The target is a bacterial MxaD family protein, and the sequence used here may cover just one domain of it.

Target sequence: MAKAYYSLVLDHPADRVWSVIRPFDHYAWAGVVAETVIEDGRRGDQVGSVRRVTYRGQTLRQKLLAHSDAGRSYTYAFCGEPPFPVQHYEATIRVSPVVEMNAAFVEWWATFDCAADDRGRMIDQFERSGFAVWLGALRRFMAEADDPTVTPRPDTA

The binder begins as a 66-residue minibinder: EEFSPEEIETARNALEDDVDTDPEEKARIAAALDRAEKGDQSFSEEVEKWMVKVLLKFLGVGVSVQ

Modelled complex:
Amino acid sequence: MAKAYYSLVLDHPADRVWSVIRPFDHYAWAGVVAETVIEDGRRGDQVGSVRRVTYRGQTLRQKLLAHSDAGRSYTYAFCGEPPFPVQHYEATIRVSPVVEMNAAFVEWWATFDCAADDRGRMIDQFERSGFAVWLGALRRFMAEADDPTVTPRPDTA
Amino acid sequence: EEFSPEEIETARNALEDDVDTDPEEKARIAAALDRAEKGDQSFSEEVEKWMVKVLLKFLGVGVSVQ
């Protein structure tokens, strides 16, 4: 089993950061326009819910495996075969308070199986092409949301 | 539709690690990304299709369910 992991500290309270990444309009902070539908009329924070993401005419489906508002975390997977040469892909994002600084420690990781020859490349791709990019976008989004001269992007889905 | 800086960055990183795409096609994509990073996003249909395919799967890696 392999693990890809990335983390950073955001200069914002943990509950504030959690409020941004938890809602249905989760792509607004990533700087990406995609449509998301929760299948079968389920709630998006209900374990077992399936999200269908449509991005520029292409679609993928993901399943919520765990959700905790108390823990400020959720875990998800691809519904079928991951679109990478990996198996048993599960990803988790978690927000923890840095009490001394009134800040947020954000962790994003995935666990998966793959061929030994793919391990280093897949870890690098998930960390560099995924988590690091999206957490950098979150930092920019949070900084803009606190700037009184910037009109907040609507949290619409 | 233009791609965001985040989308361009993800596509560039994915291209650097791509082992499946034909080398001539990779060179065309790299050149298109070079121009996009300077503000010129005139992508061919083939490059745009590659971009969308790659970006969709990395959206699944990093952007979460509700």

The target's site combines aromatic and aliphatic residues, including Val32, Tyr55, Phe84, Phe126, Phe131 and Trp134, with a polar helical face carrying Asp124, Gln125, Arg128 and Ser129. The binder meets it with its first and third helices and both ends of its chain.

All structures and effects on binding here are computed rather than measured, and reflect how a structure prediction model rates the interface. Each mutant is compared with the template, the best design up to that point.

## Phe58 and Val61

What happens when binder Phe58 goes to Ile and Val61 to Phe?

Prediction: The mutant scores below the template and is dropped. In the template, both third-helix residues touch target Phe84, with Phe58 also against target Gln125 and Ser129, and Val61 against Phe126 and Phe131. The mutant cannot be placed reliably, so its contacts are unknown. A ring at 61 may crowd the aromatic pocket, but neither mutation is isolated.

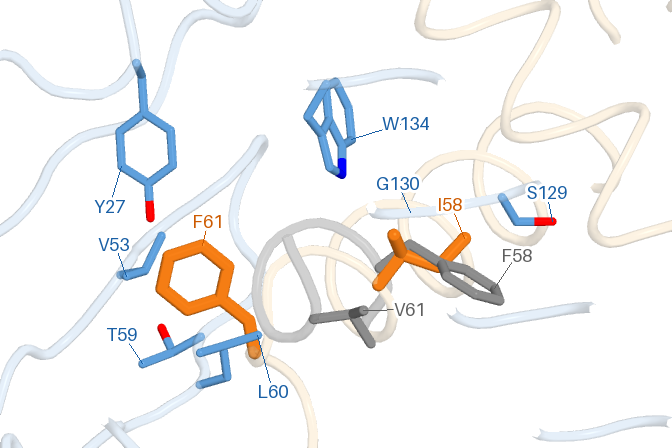
Phe58 to Ile and Val61 to Phe are overlaid on the template's pose near target Tyr27, Leu60 and Trp134, with old side chains gray, new ones orange and target residues blue. The close-ups each come from a single predicted structure, whose polar contacts are dashed; the text counts only contacts that most of the models share.

## Phe58 and Ser64

How does the binder fare with Phe58 to Tyr and Ser64 to His?

Prediction: It scores about level with the template, which stays. Tyr58 still rests against target Phe84 and Ser129 and now hydrogen bonds to Gln125. In the binder's tail, His64 keeps target Tyr74 and adds Tyr76, but gives up a backbone hydrogen bond to Arg51. Binder Glu6 and Thr10 also lose contacts, so gains and losses may cancel.

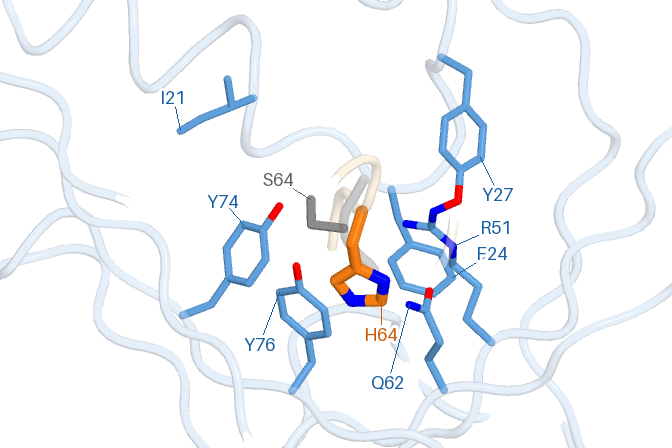
Ser64 to His is shown with target Arg51, Tyr74 and Tyr76.

## Val65

What does Val65 to Ser do in the binder's tail?

Prediction: Binding is expected to be about the same, and Val65 is retained. Either side chain lies against target Arg51, suggesting that this contact does not need a hydrophobic partner. A new backbone hydrogen bond from binder Asp17 to target Gln125 brings no evident benefit.

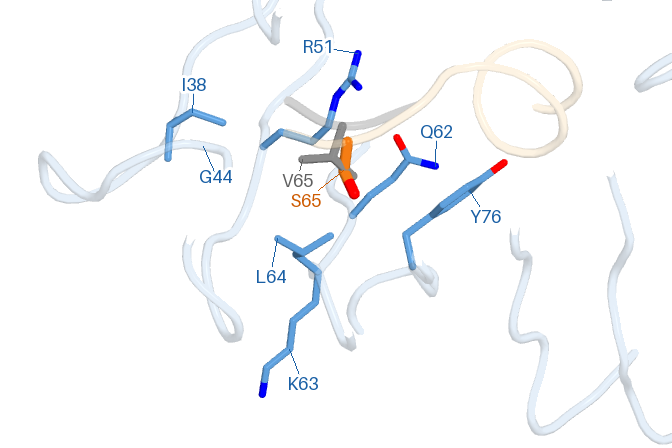
Val65 to Ser appears beside target Ile38, Arg51 and Leu64.

## Leu56 and Leu59

What follows from Leu56 to Ile and Leu59 to Ile in the binder's third helix?

Prediction: This mutant is expected to be a stronger binder, and it becomes the template. Ile56 stays against target Tyr55, Gln58 and Leu60 but leaves Thr59. Ile59 keeps target Val32 and Tyr55 but leaves Trp134. These losses do not explain the gain. Isoleucine branches closer to the backbone and may fit better around target Tyr55, though the credit belongs to the pair.

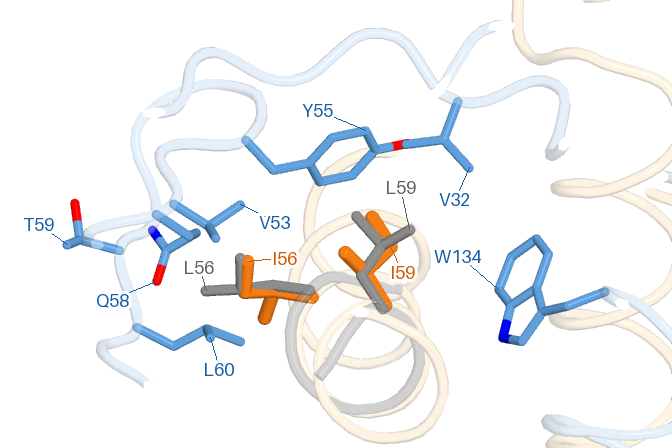
Leu56 to Ile and Leu59 to Ile are shown with target Val32, Tyr55, Leu60 and Trp134.

## Val65 with the isoleucines

With both isoleucines in place, what is the effect of binder Val65 to Ser?

Prediction: The mutant scores on a par with the template and is not kept. Here Val65 touches target Arg51 and Leu64, while serine reaches only Arg51. Binder Ile56 meanwhile picks up target Thr59. The valine's extra packing appears dispensable.

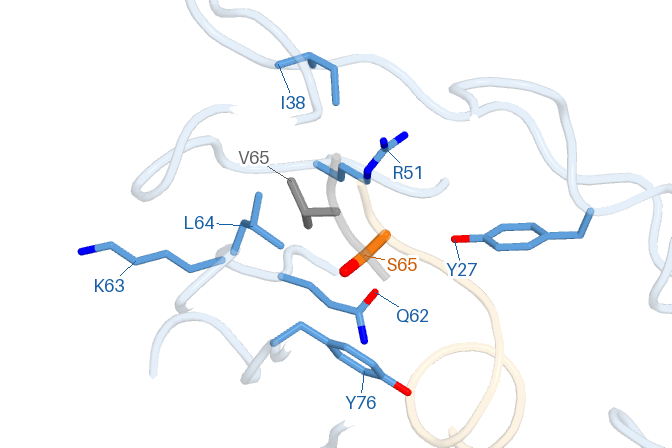
Val65 to Ser is drawn among target Arg51, Gln62 and Leu64.

## Gln66

What comes of Gln66 to Asn at the binder's C terminus?

Prediction: Little change in binding is expected, so Gln66 stays. Glutamine lies against target Phe24 and Gly44, and its backbone bonds to those of Gly44 and Asp45. The shorter asparagine instead hydrogen bonds to the target backbone at Arg22 and Phe24, while binder Ser64 loses its bonds to target Arg51 and Tyr74. The tail seems able to settle in comparable arrangements.

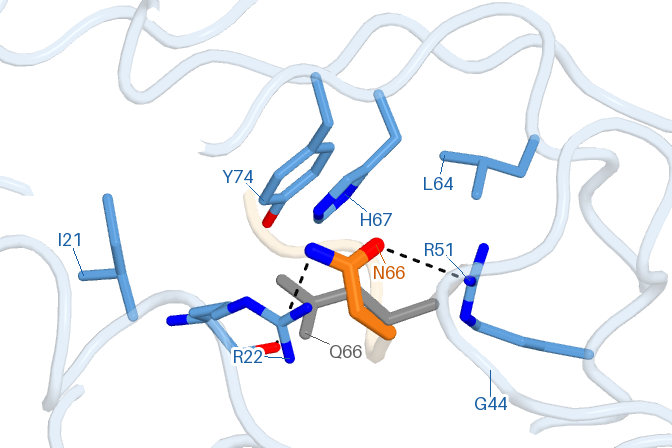
Gln66 to Asn appears with target Arg22, Gly44 and Tyr74.

## Glu25

How does Glu25 to Leu in the binder's second helix compare?

Prediction: It scores much like the template and is set aside. Neither residue makes lasting contact with the target, so removing this charge probably matters little to the interface. Binder Ser64 again loses its backbone bond to target Arg51 at no apparent cost.

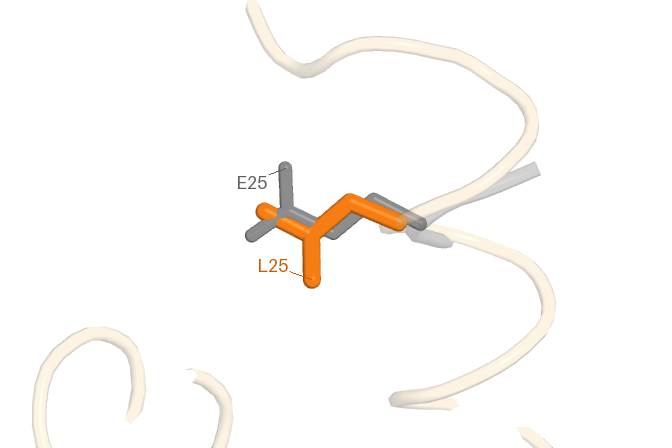
Glu25 to Leu is shown with no target residue near enough to draw.

## Ser64 and Val65

What if binder Ser64 goes to Val and Val65 to Asp?

Prediction: A weaker binder is expected, and the template stands. Val64 sits against target Tyr74 and Tyr76 without serine's hydrogen bonds to Arg51 and Tyr74. Asp65 only grazes target Arg51, where valine met both Arg51 and Leu64. A carboxylate that finds no salt bridge may be poorly accommodated here, but the pair does not separate the causes.

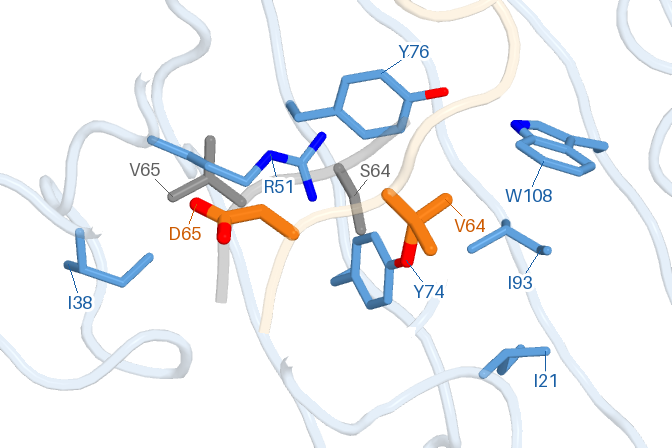
Ser64 to Val and Val65 to Asp are drawn with target Arg51, Tyr74 and Tyr76.

## Glu6

What is the effect of Glu6 to Asp in the binder's first helix?

Prediction: The two designs score about evenly, and Glu6 remains. Aspartate preserves the salt bridge to target Arg140 and the contact with Val133, though it no longer reaches Ala137. An acid of either length apparently serves here.

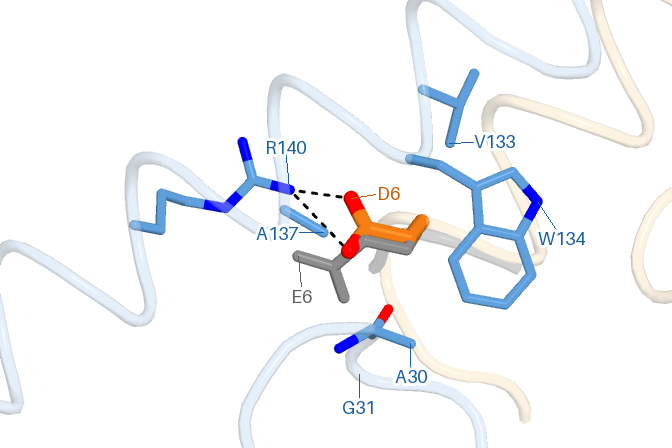
Glu6 to Asp appears beside target Val133, Ala137 and Arg140.

## Ile59 and Ser64

How do binder Ile59 to Leu and Ser64 to Arg work out together?

Prediction: The mutant scores below the template, so neither mutation is kept. Leu59 regains target Trp134 alongside Val32 and Tyr55. Arg64 trades serine's hydrogen bonds for one to the backbone of target Gly44, and lies against target Arg51, Leu64 and Tyr74. Repulsion between the two arginines could hurt, as could undoing half of the isoleucine pair. Touching more of the target does not guarantee a better design.

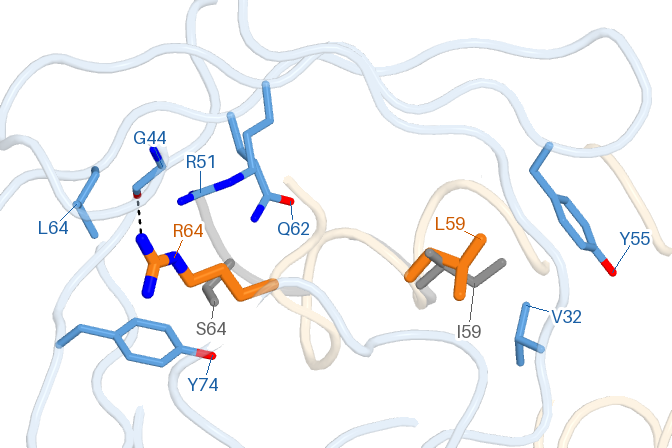
Ile59 to Leu and Ser64 to Arg are shown with target Val32, Arg51, Tyr55 and Tyr74.

## Glu7

What happens with binder Glu7 to Asp?

Prediction: The mutant is expected to be a weaker binder and is discarded. Glu7 rests on target Tyr55 and hydrogen bonds to it, whereas aspartate hardly reaches it. Nearby binder Ser4, Glu6 and Glu9 lose their respective contacts with target Gly31, Ala137 and Val133, despite new packing farther away. Since the charge is unchanged, side-chain length is the likely issue.

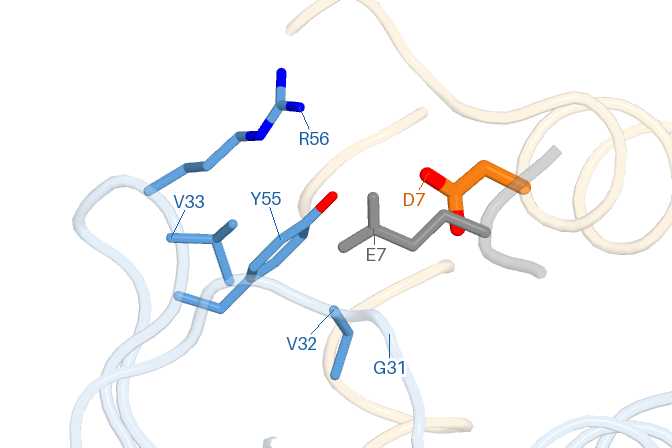
Glu7 to Asp is drawn near target Val32, Tyr55 and Arg56.

## Glu6 revisited

How does the binder respond to Glu6 to Ser?

Prediction: It scores close to the template, which is retained. Serine replaces the salt bridge to target Arg140 with a hydrogen bond, and touches Trp134 in place of Val133 and Ala137. Together with the aspartate result, this suggests that a polar partner for Arg140 is enough, charged or not.

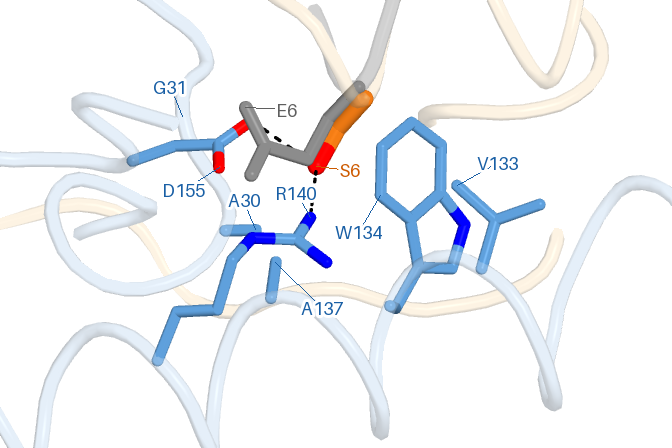
Glu6 to Ser is shown with target Val133, Trp134 and Arg140.

## Val61

What does Val61 to Ser do in the binder's third helix?

Prediction: This mutant scores below the template, and Val61 stays. Valine nestles among target Phe84, Phe126 and Phe131 while its backbone bonds to Tyr76 and Tyr89. Serine retains only the bond to Tyr76. A small hydroxyl side chain is probably a poor substitute for hydrocarbon among these rings.

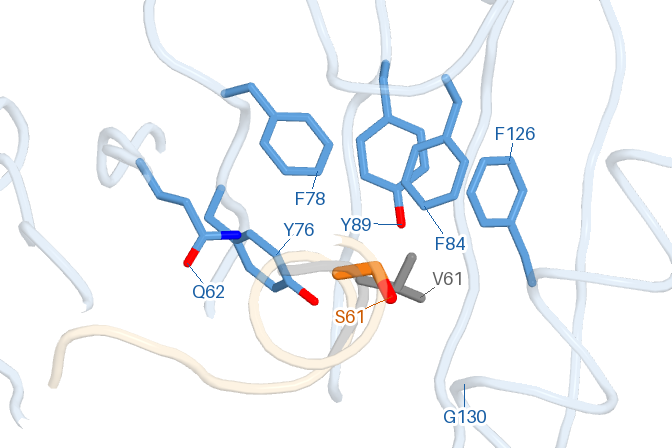
Val61 to Ser appears among target Tyr76, Phe84, Tyr89 and Phe126.

## Ser64

Where does binder Ser64 to Ile land on its own?

Prediction: Expected binding is roughly unchanged, and the mutation is not adopted. Isoleucine leans on target Tyr76, giving up serine's hydrogen bonds to Arg51 and Tyr74. Tolerance of a branched hydrophobe here hints that Asp65 is the greater problem in the earlier pair with Val64, although it does not prove it.

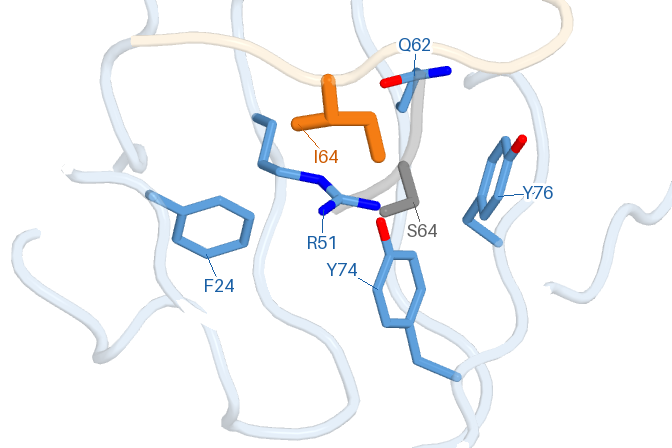
Ser64 to Ile is shown near target Arg51, Tyr74 and Tyr76, with the template overlaid on the mutant's pose.

## Ile56 and Val63

What results from binder Ile56 to Trp with Val63 to Tyr?

Prediction: The pair is expected to make a weaker binder and is left behind. Trp56 keeps target Gln58 and Leu60 and adds Thr59 and Pro83, but loses Tyr55. Tyr63 meets target Tyr74 instead of valine's partners Tyr27, Arg51 and Gln62. Binder Thr10 and Asn13 also lose hydrogen bonds to the target backbone at Ser129 and Arg128. Either bulky ring, or both, may shift how the binder sits.

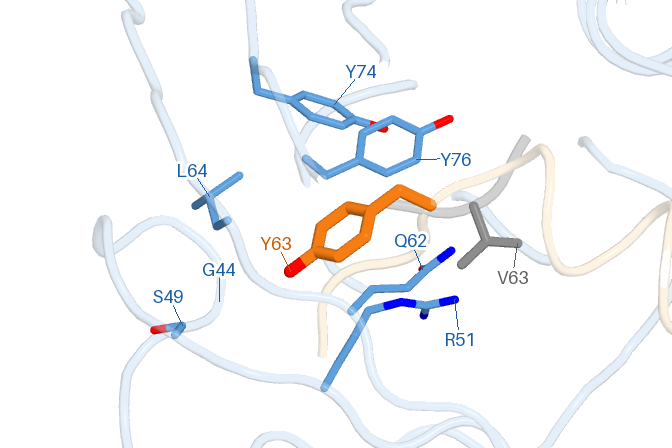
Val63 to Tyr is drawn with target Arg51, Gln62 and Tyr74.

## Asp17

What is the effect of Asp17 to Leu in the binder's first helix?

Prediction: The mutant scores far above the template and takes its place. Asp17 forms a salt bridge with target Arg128, but also sits near the negative charge of target Asp124. Leucine gives up the bridge and lies against Asp124 and Gln125. Binder Ala14 gains a backbone hydrogen bond to target Gln125, while binder Ser64 loses its bond to Arg51. Relief of repulsion, together with nonpolar packing, plausibly outweighs the lost bridge, especially as binder Glu16 still pairs with target Arg128.

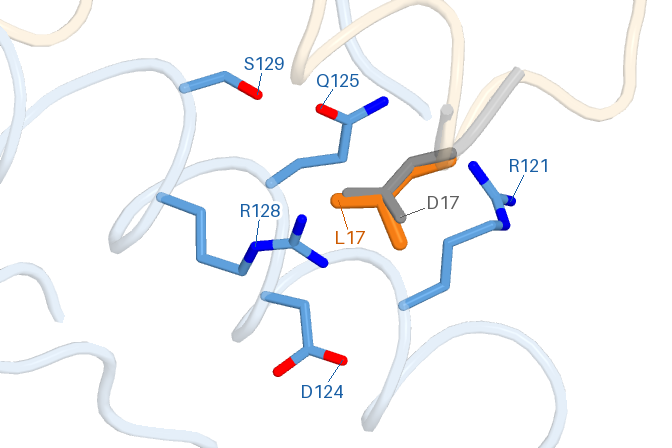
Asp17 to Leu appears beside target Asp124, Gln125 and Arg128.

## Phe58 and Ile59

What if binder Phe58 goes to Ser and Ile59 to Val?

Prediction: A much weaker binder is expected, so the template is kept. Ser58 hydrogen bonds to target Ser129 but lacks the ring's packing against Phe84, Gln125 and Ser129. Val59 holds target Tyr55 and loses Val32. Binder Ala14 also loses its backbone bonds to target Gln125 and Ser129. Shrinking both neighbors probably leaves the hydrophobic center underfilled, though each one's share is unknown.

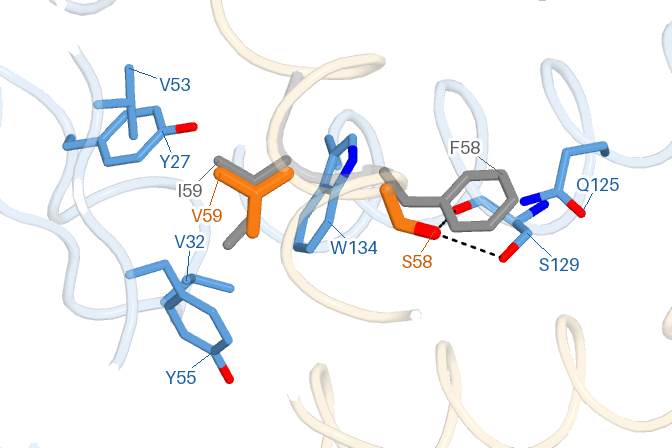
Phe58 to Ser and Ile59 to Val are shown with target Val32, Tyr55, Gln125 and Ser129.

## Val65 with Leu17

How does binder Val65 to Ser fare once Leu17 is present?

Prediction: It scores about the same as the template and is not carried forward. Val65 now only brushes target Phe24 and Arg51. Serine sits closer to both, and also touches and hydrogen bonds to target Tyr74. These added contacts bring no clear advantage, consistent with an adaptable tail.

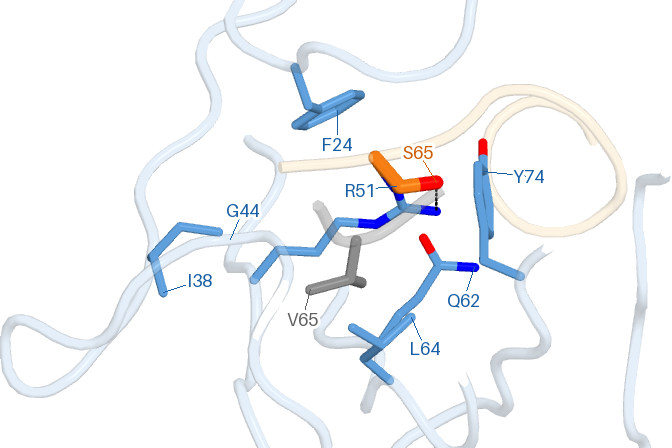
Val65 to Ser is drawn near target Phe24, Arg51 and Tyr74.

## The resulting design

The best design carries Asp17 to Leu, Leu56 to Ile and Leu59 to Ile. It scores far above the starting design, and its interface is predicted with confidence.

Final sequence: EEFSPEEIETARNALELDVDTDPEEKARIAAALDRAEKGDQSFSEEVEKWMVKVLIKFIGVGVSVQ

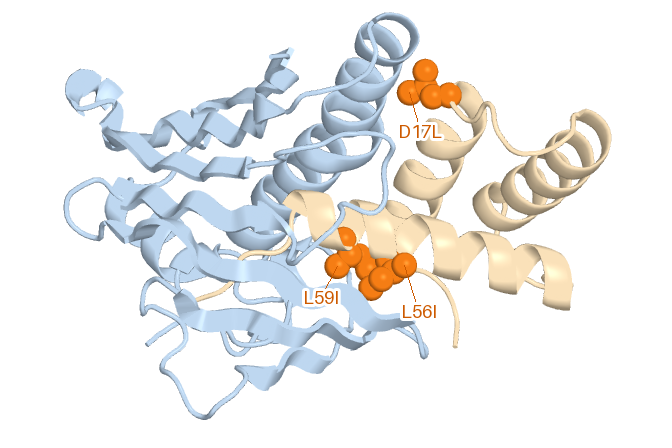
The whole final complex is shown with the target pale blue, the binder pale orange and the side chains that differ from the start as orange spheres.

## What the target wants

The predictions favor a closely fitted hydrophobic face on the binder's third helix. That means isoleucines at 56 and 59 around target Tyr55, an aromatic ring at 58 beside target Phe84, and a compact valine at 61 among the target's phenylalanines. Serine at 61 scores lower, as do paired mutations that shrink 58 and 59 or bring large rings to 56, 61 or 63, although those pairs leave individual blame uncertain.

On the first helix, the predictions favor leucine at 17 over an acid facing target Asp124, even at the price of a salt bridge. Position 7 does better with glutamate, long enough to reach target Tyr55, while position 6 accepts Glu, Asp or Ser opposite target Arg140.

The binder's tail from 64 to 66 tolerates several substitutions without a predicted gain. The predictions favor keeping it uncharged, with the caveat that Arg64 and Asp65, both near target Arg51, each score lower in the company of another mutation.